Reshaping a nanobody interface with ribonuclease VapC

The surface that the binder covers on ribonuclease VapC from Brevundimonas is built from helices and their adjoining loops, with hydrophobic side chains lying beside several acidic ones. The binder is a nanobody of 125 residues. Every structure and binding outcome described here comes from computation, and none from measurement.

Target sequence: MIVTDASALVAILLEEDEATVFAEVLADHNALLSPVGYWEACVRMRNIYGDEGVRRLDLLLQSSGVRMEPITASTTRLASEAERRFGKRTSARLNLGDCFAYALAHERSAPLLYKGDDFSETDVVSAL

Starting nanobody: EVQLVESGGGLVQPGGSLRLSCAASGFRKNSPSIAWFRQAPGKEREGVSGIDLRLGSTYYADSVKGRFTISSDNAKNTVYLQMNSLRPEDTAVYYCARVVFVLANFLSEKFAAYWGKGTLVTVSS

Predicted complex (target, then binder):
Amino acid sequence: MIVTDASALVAILLEEDEATVFAEVLADHNALLSPVGYWEACVRMRNIYGDEGVRRLDLLLQSSGVRMEPITASTTRLASEAERRFGKRTSARLNLGDCFAYALAHERSAPLLYKGDDFSETDVVSAL
Amino acid sequence: EVQLVESGGGLVQPGGSLRLSCAASGFRKNSPSIAWFRQAPGKEREGVSGIDLRLGSTYYADSVKGRFTISSDNAKNTVYLQMNSLRPEDTAVYYCARVVFVLANFLSEKFAAYWGKGTLVTVSS
């Protein structure tokens, strides 16, 4: 089981160079997504393709069996701690969505699928 | 080991039919979607057809609509491409691939996770 960040989903939908690597991981693993990650991916896809972008995102999640996990008080406390340790005031510069992706991965003791170096200064295990 | 094995290719006359099979094995997760791509000599590989095994949706390229039919036998983990009314332009190596989703109007190699080795289809007098 893995957690996926919005960055990996968007990379697939935009056909970026990394898309095939992320597609391989999603094809082989059950994946979780934070609701904040879903919101972020919607915003990014709507900005590029309008409502069609969001429809493509929803189909990707359904077809790949990515499950959106509810945010709990526990998740929120973990995200707050992630912001303190790795947030925008630090060299790691995680944003809101990043902190919730980190929190879900930490809560489930699961690796995180993400694009680039976004989490490289954290203790999260990469799903790659 | 993840494997996709194509079979059913061969030589056929224009107007003839072939049925391709794609047998999937070794996946940790149930196969959510399978697509067929083809590459003719000197051309880029293009999407032909796809099926979403979870949702049942299908894709067909405009050039094959009405002639090709994709189907699945989930008990055998096998996807079929029935190719009717074949034309010389359909001559290509046909590859099956595991894809993460299938859109009704669009199919991209960027959605593909794993590829078979391909099976040759030649349509010639």

Numbering runs sequentially along each chain and follows no antibody scheme. Each step makes one or more swaps in the best binder so far, called the template, and is compared with it.

With L55K and F101K in place, the binder is predicted to fall far below the starting design. Its CDR3 residue F101 originally rests on the target's L13, L59 and L60, while L55 in CDR2 only grazes the surface. The variant cannot be placed with confidence. Burying a charge among leucines is a likely cause, although the two swaps are not separated.

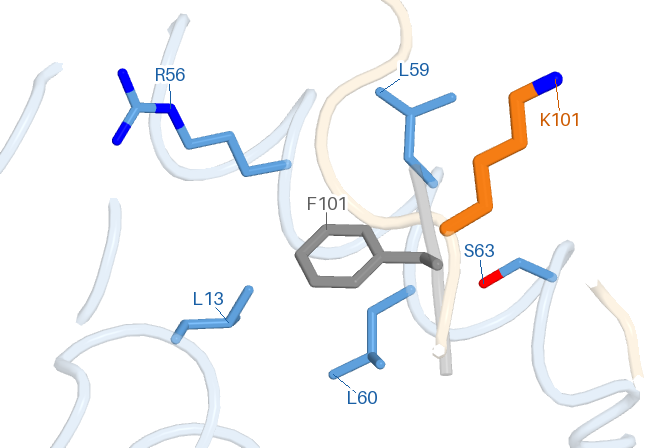
F101K near the target's L13, L59 and L60, with the old side chain gray, the new one orange and target residues blue. Here and below, any dashes link polar atoms that lie close in one sampled model; some don't hold up in repeat predictions, and the text doesn't count them.

Assuming the binder acquires F106Q and A113G, the modelled complex is more stable, and this variant becomes the template. In CDR3, Q106 replaces packing against the target's E15 with hydrogen bonds to E15 and R56, while G113 gives up packing on E24. The binder's R28 also gains a salt bridge to the target's D28. An amide plausibly suits these charged neighbours better than a phenyl ring, but either swap may contribute.

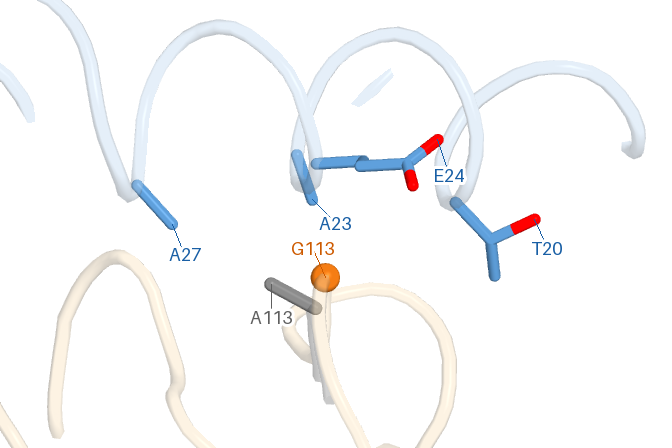
A113G beside the target's T20, A23, E24 and A27.

If F27W, L103Q and G113R go ahead, the template is expected to remain by far the better binder. W27 in CDR1 loses contact with the target's D28, and Q103 in CDR3 trades packing on R56 for a hydrogen bond to E15. R113 bonds to the target's T20 and E24, yet these gains apparently fail to offset the losses, which include several CDR1 hydrogen bonds.

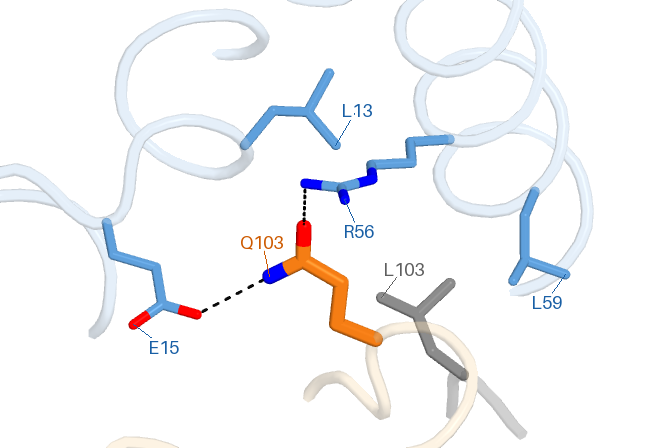
L103Q among the target's L13, E15, R56 and L59.

The predicted effect of D52Y and R54G is to weaken binding greatly. In the template, these CDR2 residues hydrogen-bond to the end of a target helix, D52 to S63 and R54 to the backbone of Q62 and S63. Y52 merely leans on S63 and G54 makes no lasting contact, so the pair probably removes a polar anchor.

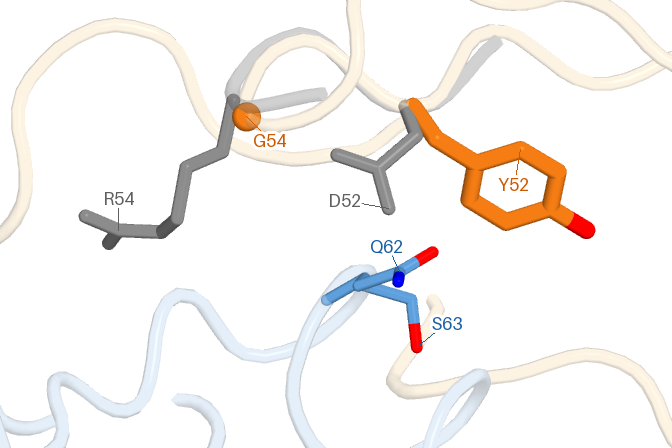
R54G and D52Y near the target's Q62 and S63, with the old binder laid onto the new pose.

Computationally, the binder carrying F101L binds comparably to the template, which is retained. Leucine keeps contact with the target's L59 and L60 but no longer reaches L13, while the binder's F111 picks up I12. Hydrophobic character thus seems to matter more here than an aromatic ring.

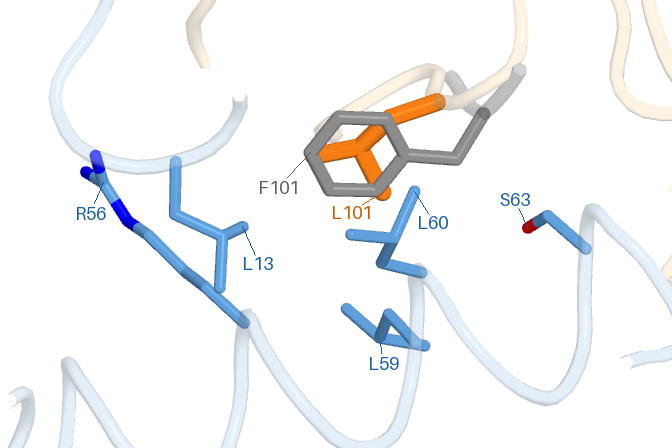
F101L against the target's L13, L59 and L60.

With V100I and N105F in CDR3, the binder is predicted to underperform the template by a wide margin. The template's V100 nestles among the target's A23, L26, A27 and L60, whereas N105 only brushes R56. No reliable pose emerges. Isoleucine may overfill a snug site, though the new phenylalanine could also be responsible.

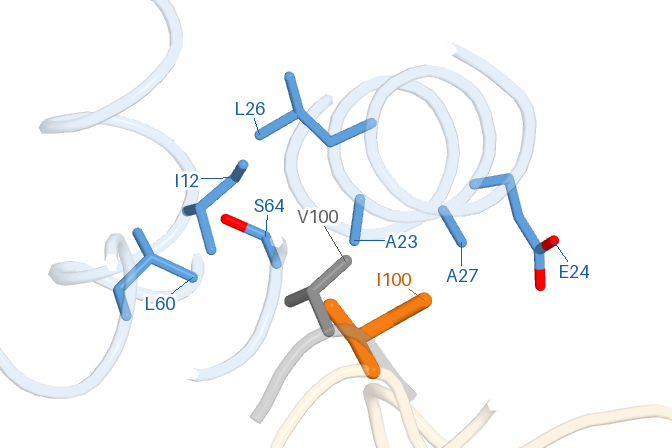
V100I amid the target's A23, L26, A27 and L60.

Once the binder acquires F111Y, the complex is computed to be more stable, and the swap enters the template. This CDR3 ring still lies against the target's E15, but now also hydrogen-bonds to it and packs against I12. Tyrosine seems well suited to a spot where hydrophobic and acidic groups meet, even though the binder's V100 loses a backbone hydrogen bond to the target's S64.

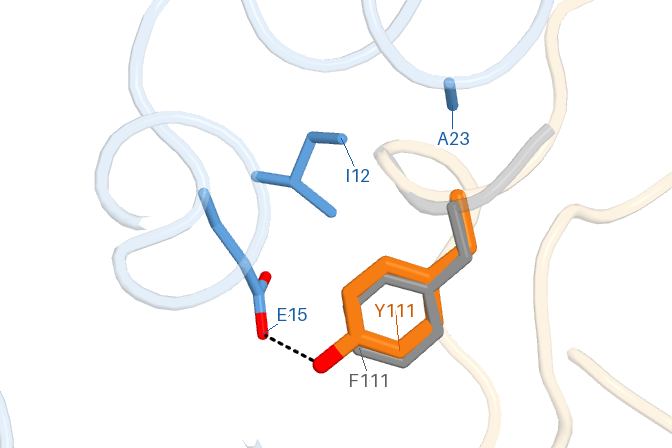
F111Y beside the target's I12, E15 and A23.

If P32G, R98Y and V102G go ahead, the template is expected to bind far better than the variant. R98 in CDR3 forms salt bridges with the target's E24 and D28, P32 in CDR1 sits against A27 and S64, and V102 scarcely meets L59. The variant has no dependable pose. Losing the charge and loosening two loops with glycine could both contribute.

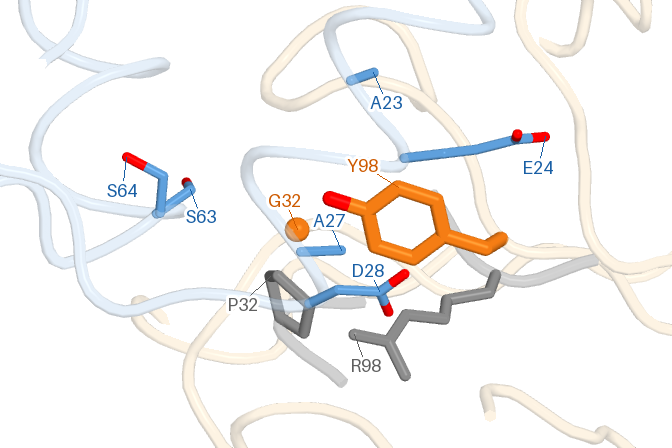
R98Y and P32G near the target's E24, A27, D28 and S64.

Together, V100F, F101W and Y111P weaken predicted binding severely, leaving no trustworthy pose. The first two enlarge side chains already seated on the target's hydrophobic patch, and the third removes the ring that engages I12 and E15. Crowding and a distorted CDR3 are both plausible explanations.

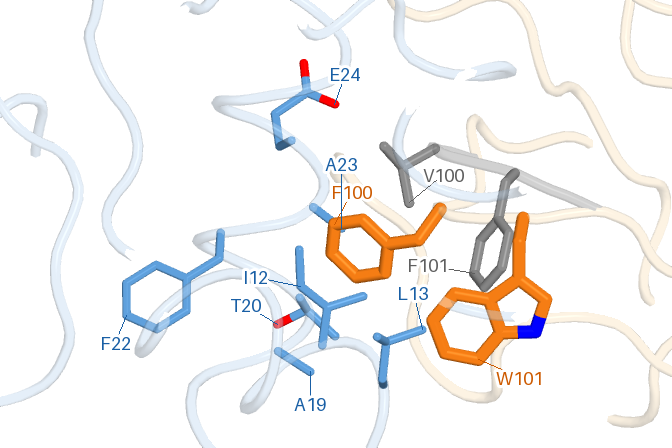
V100F and F101W near the target's I12, L13 and A23, with the variant laid onto the earlier design's pose.

In the calculation, the binder carrying K29F, L55N and S108P compares very unfavorably with the template. Its placement is uncertain. The template's K29, in CDR1, hydrogen-bonds to the target backbone at L26, H29 and S64, which a phenyl ring cannot do. The other swaps alter residues that pack on the target's Q62 and bond to E15, so no single cause can be assigned.

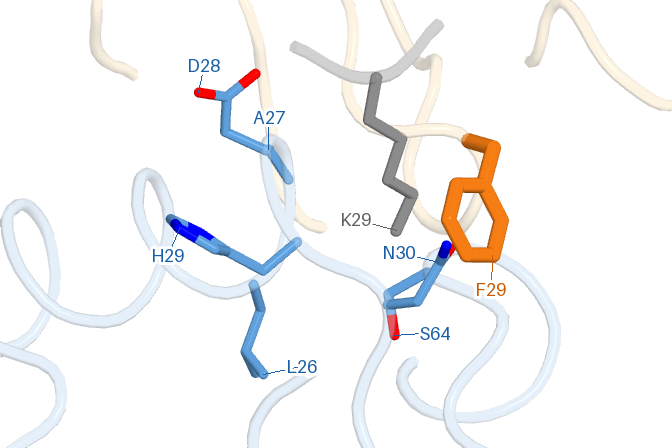
K29F near the target's L26, H29 and S64, with the variant laid onto the earlier design's pose.

With G113K alone, the binder is predicted to underperform the template substantially. Lysine forms a salt bridge with the target's E24, which glycine hardly touches, but the binder's R28, K29 and R98 each lose a contact with the target's D28. A long side chain here may shift the binder at a cost greater than the new ion pair repays, a reading consistent with the earlier variant containing G113R.

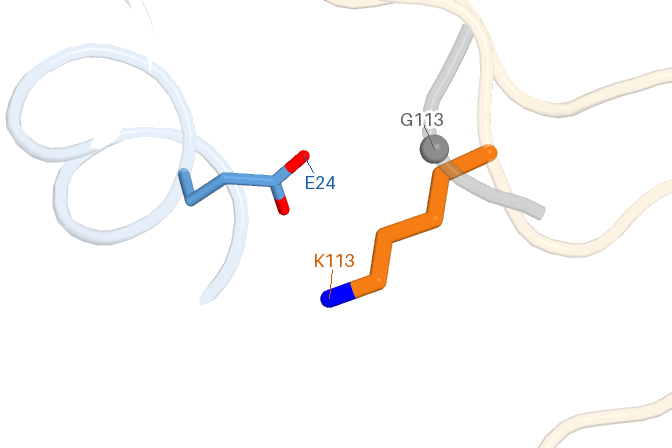
G113K beside the target's E24, with the old binder laid onto the new pose.

Assuming the binder acquires R28G, K29P and K110R, the modelled complex is much less stable. R110 in CDR3 gains a salt bridge to the target's D17, but G28 and P29 forfeit CDR1 hydrogen bonds to the target's L26, D28, H29 and S64. The binder's N30 replaces only some of them, making CDR1 the likelier source of the decline.

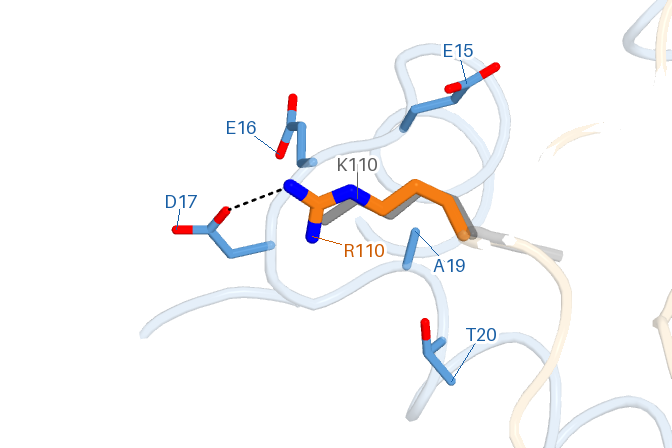
K110R beside the target's E15, D17, A19 and T20.

If D52E and S108T go ahead, the template is expected to stay the better binder by far. Each swap adds just one carbon, yet each turns a hydrogen bond into simple packing, E52 at the target's S63 and T108 at E15. These polar contacts appear to depend on precise geometry, although their separate costs are unknown.

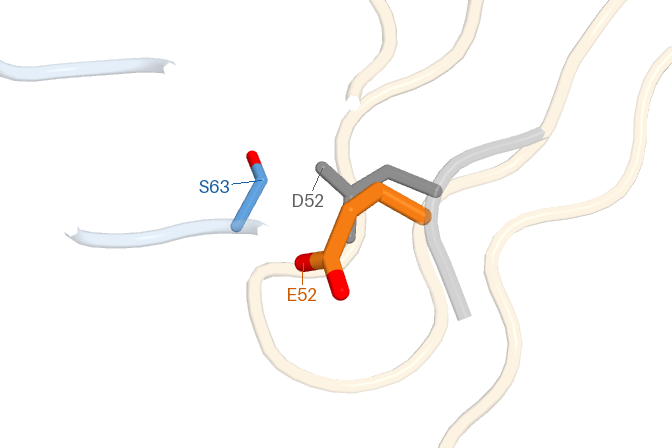
D52E beside the target's S63.

The combination of S57I, Q106H and K110R strengthens predicted binding, and all three pass into the template. R110 gives up contacts with the target's A19 and T20 for a salt bridge and a hydrogen bond to D17. H106 preserves the hydrogen bond to E15, and I57 in CDR2 just reaches L59. A firmer hold on the acidic loop may explain the gain, but no swap is tested alone.

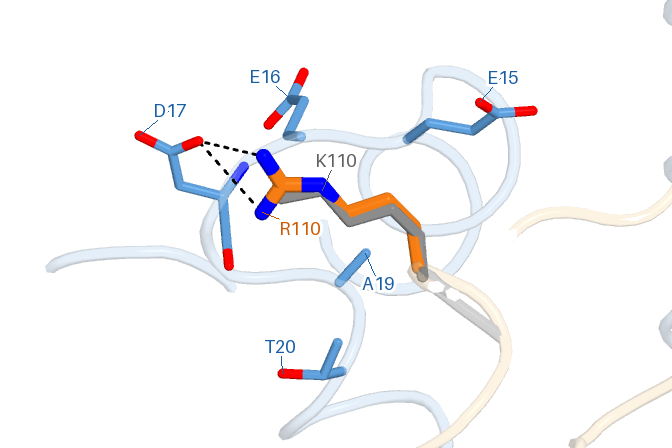
K110R near the target's E15, E16 and D17.

Computationally, the binder carrying V100S and N105D binds far less favorably than the template. S100 hydrogen-bonds to the backbone of the target's A23 but abandons L26 and L60. D105 pairs with the target's R55 while approaching the like charge of E52. Lost hydrophobic packing and repulsion may both be at work.

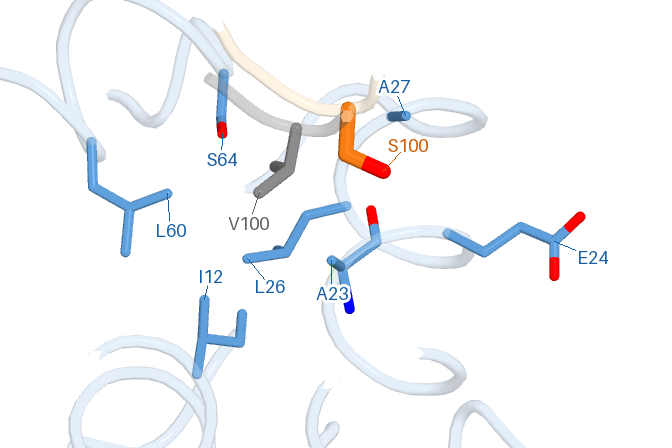
V100S among the target's A23, L26 and L60.

With H106F in place, the binder is predicted to underperform the template. Restoring the original phenylalanine exchanges a hydrogen bond to the target's E15 for packing, and the binder's Y111 loses its contacts with E15 too. This isolated swap supports a preference for a hydrogen-bond donor at position 106.

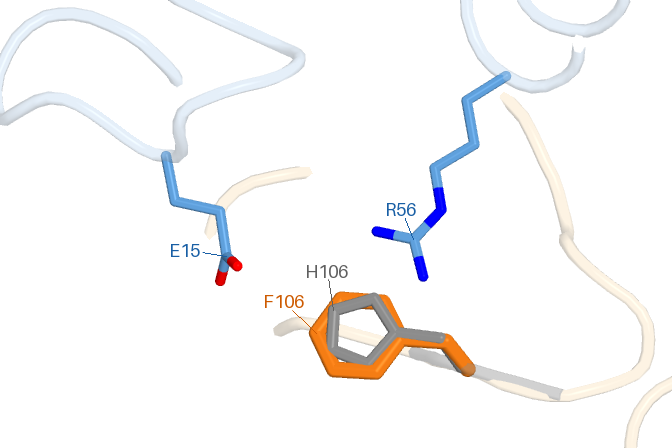
H106F beside the target's E15 and R56.

The best design overall carries S57I, F106H, K110R, F111Y and A113G. It is predicted to bind far better than the starting nanobody, with a confidently modelled interface.

Final nanobody: EVQLVESGGGLVQPGGSLRLSCAASGFRKNSPSIAWFRQAPGKEREGVSGIDLRLGITYYADSVKGRFTISSDNAKNTVYLQMNSLRPEDTAVYYCARVVFVLANHLSERYAGYWGKGTLVTVSS

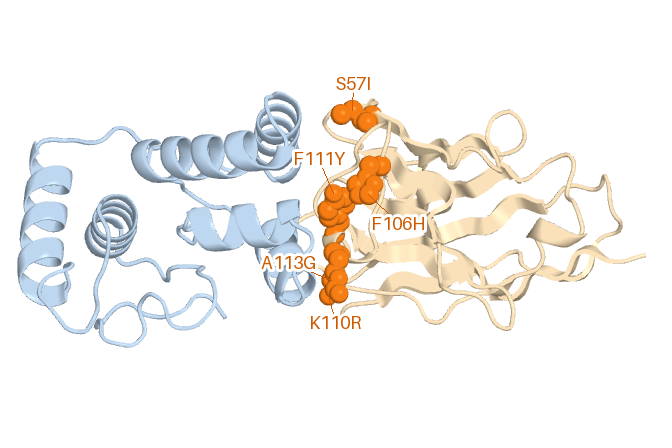
The final complex, with the target pale blue, the binder pale orange and side chains that differ from the start as orange spheres.

The predictions favor a hydrophobic centre held by a polar rim. On the binder, valine at 100 and phenylalanine or leucine at 101 cover the patch around the target's L59 and L60, with L103 alongside. The target's E15 and D17 are served by hydrogen-bond donors, namely the binder's H106, S108, R110 and Y111, with the clearest evidence at 106 and 111. The binder's R28, K29 and R98 hold the region around the target's D28, while D52 and R54 secure the helix end at S63.

The models disfavor a long, basic side chain at binder position 113 and phenylalanine at 106. Less certainly, since these swaps come in groups, they argue against a larger or polar residue at 100, a charge at 101, and disturbing the CDR1 and CDR2 hydrogen bonds. A new salt bridge is no assurance of better predicted binding when established contacts are lost along the way.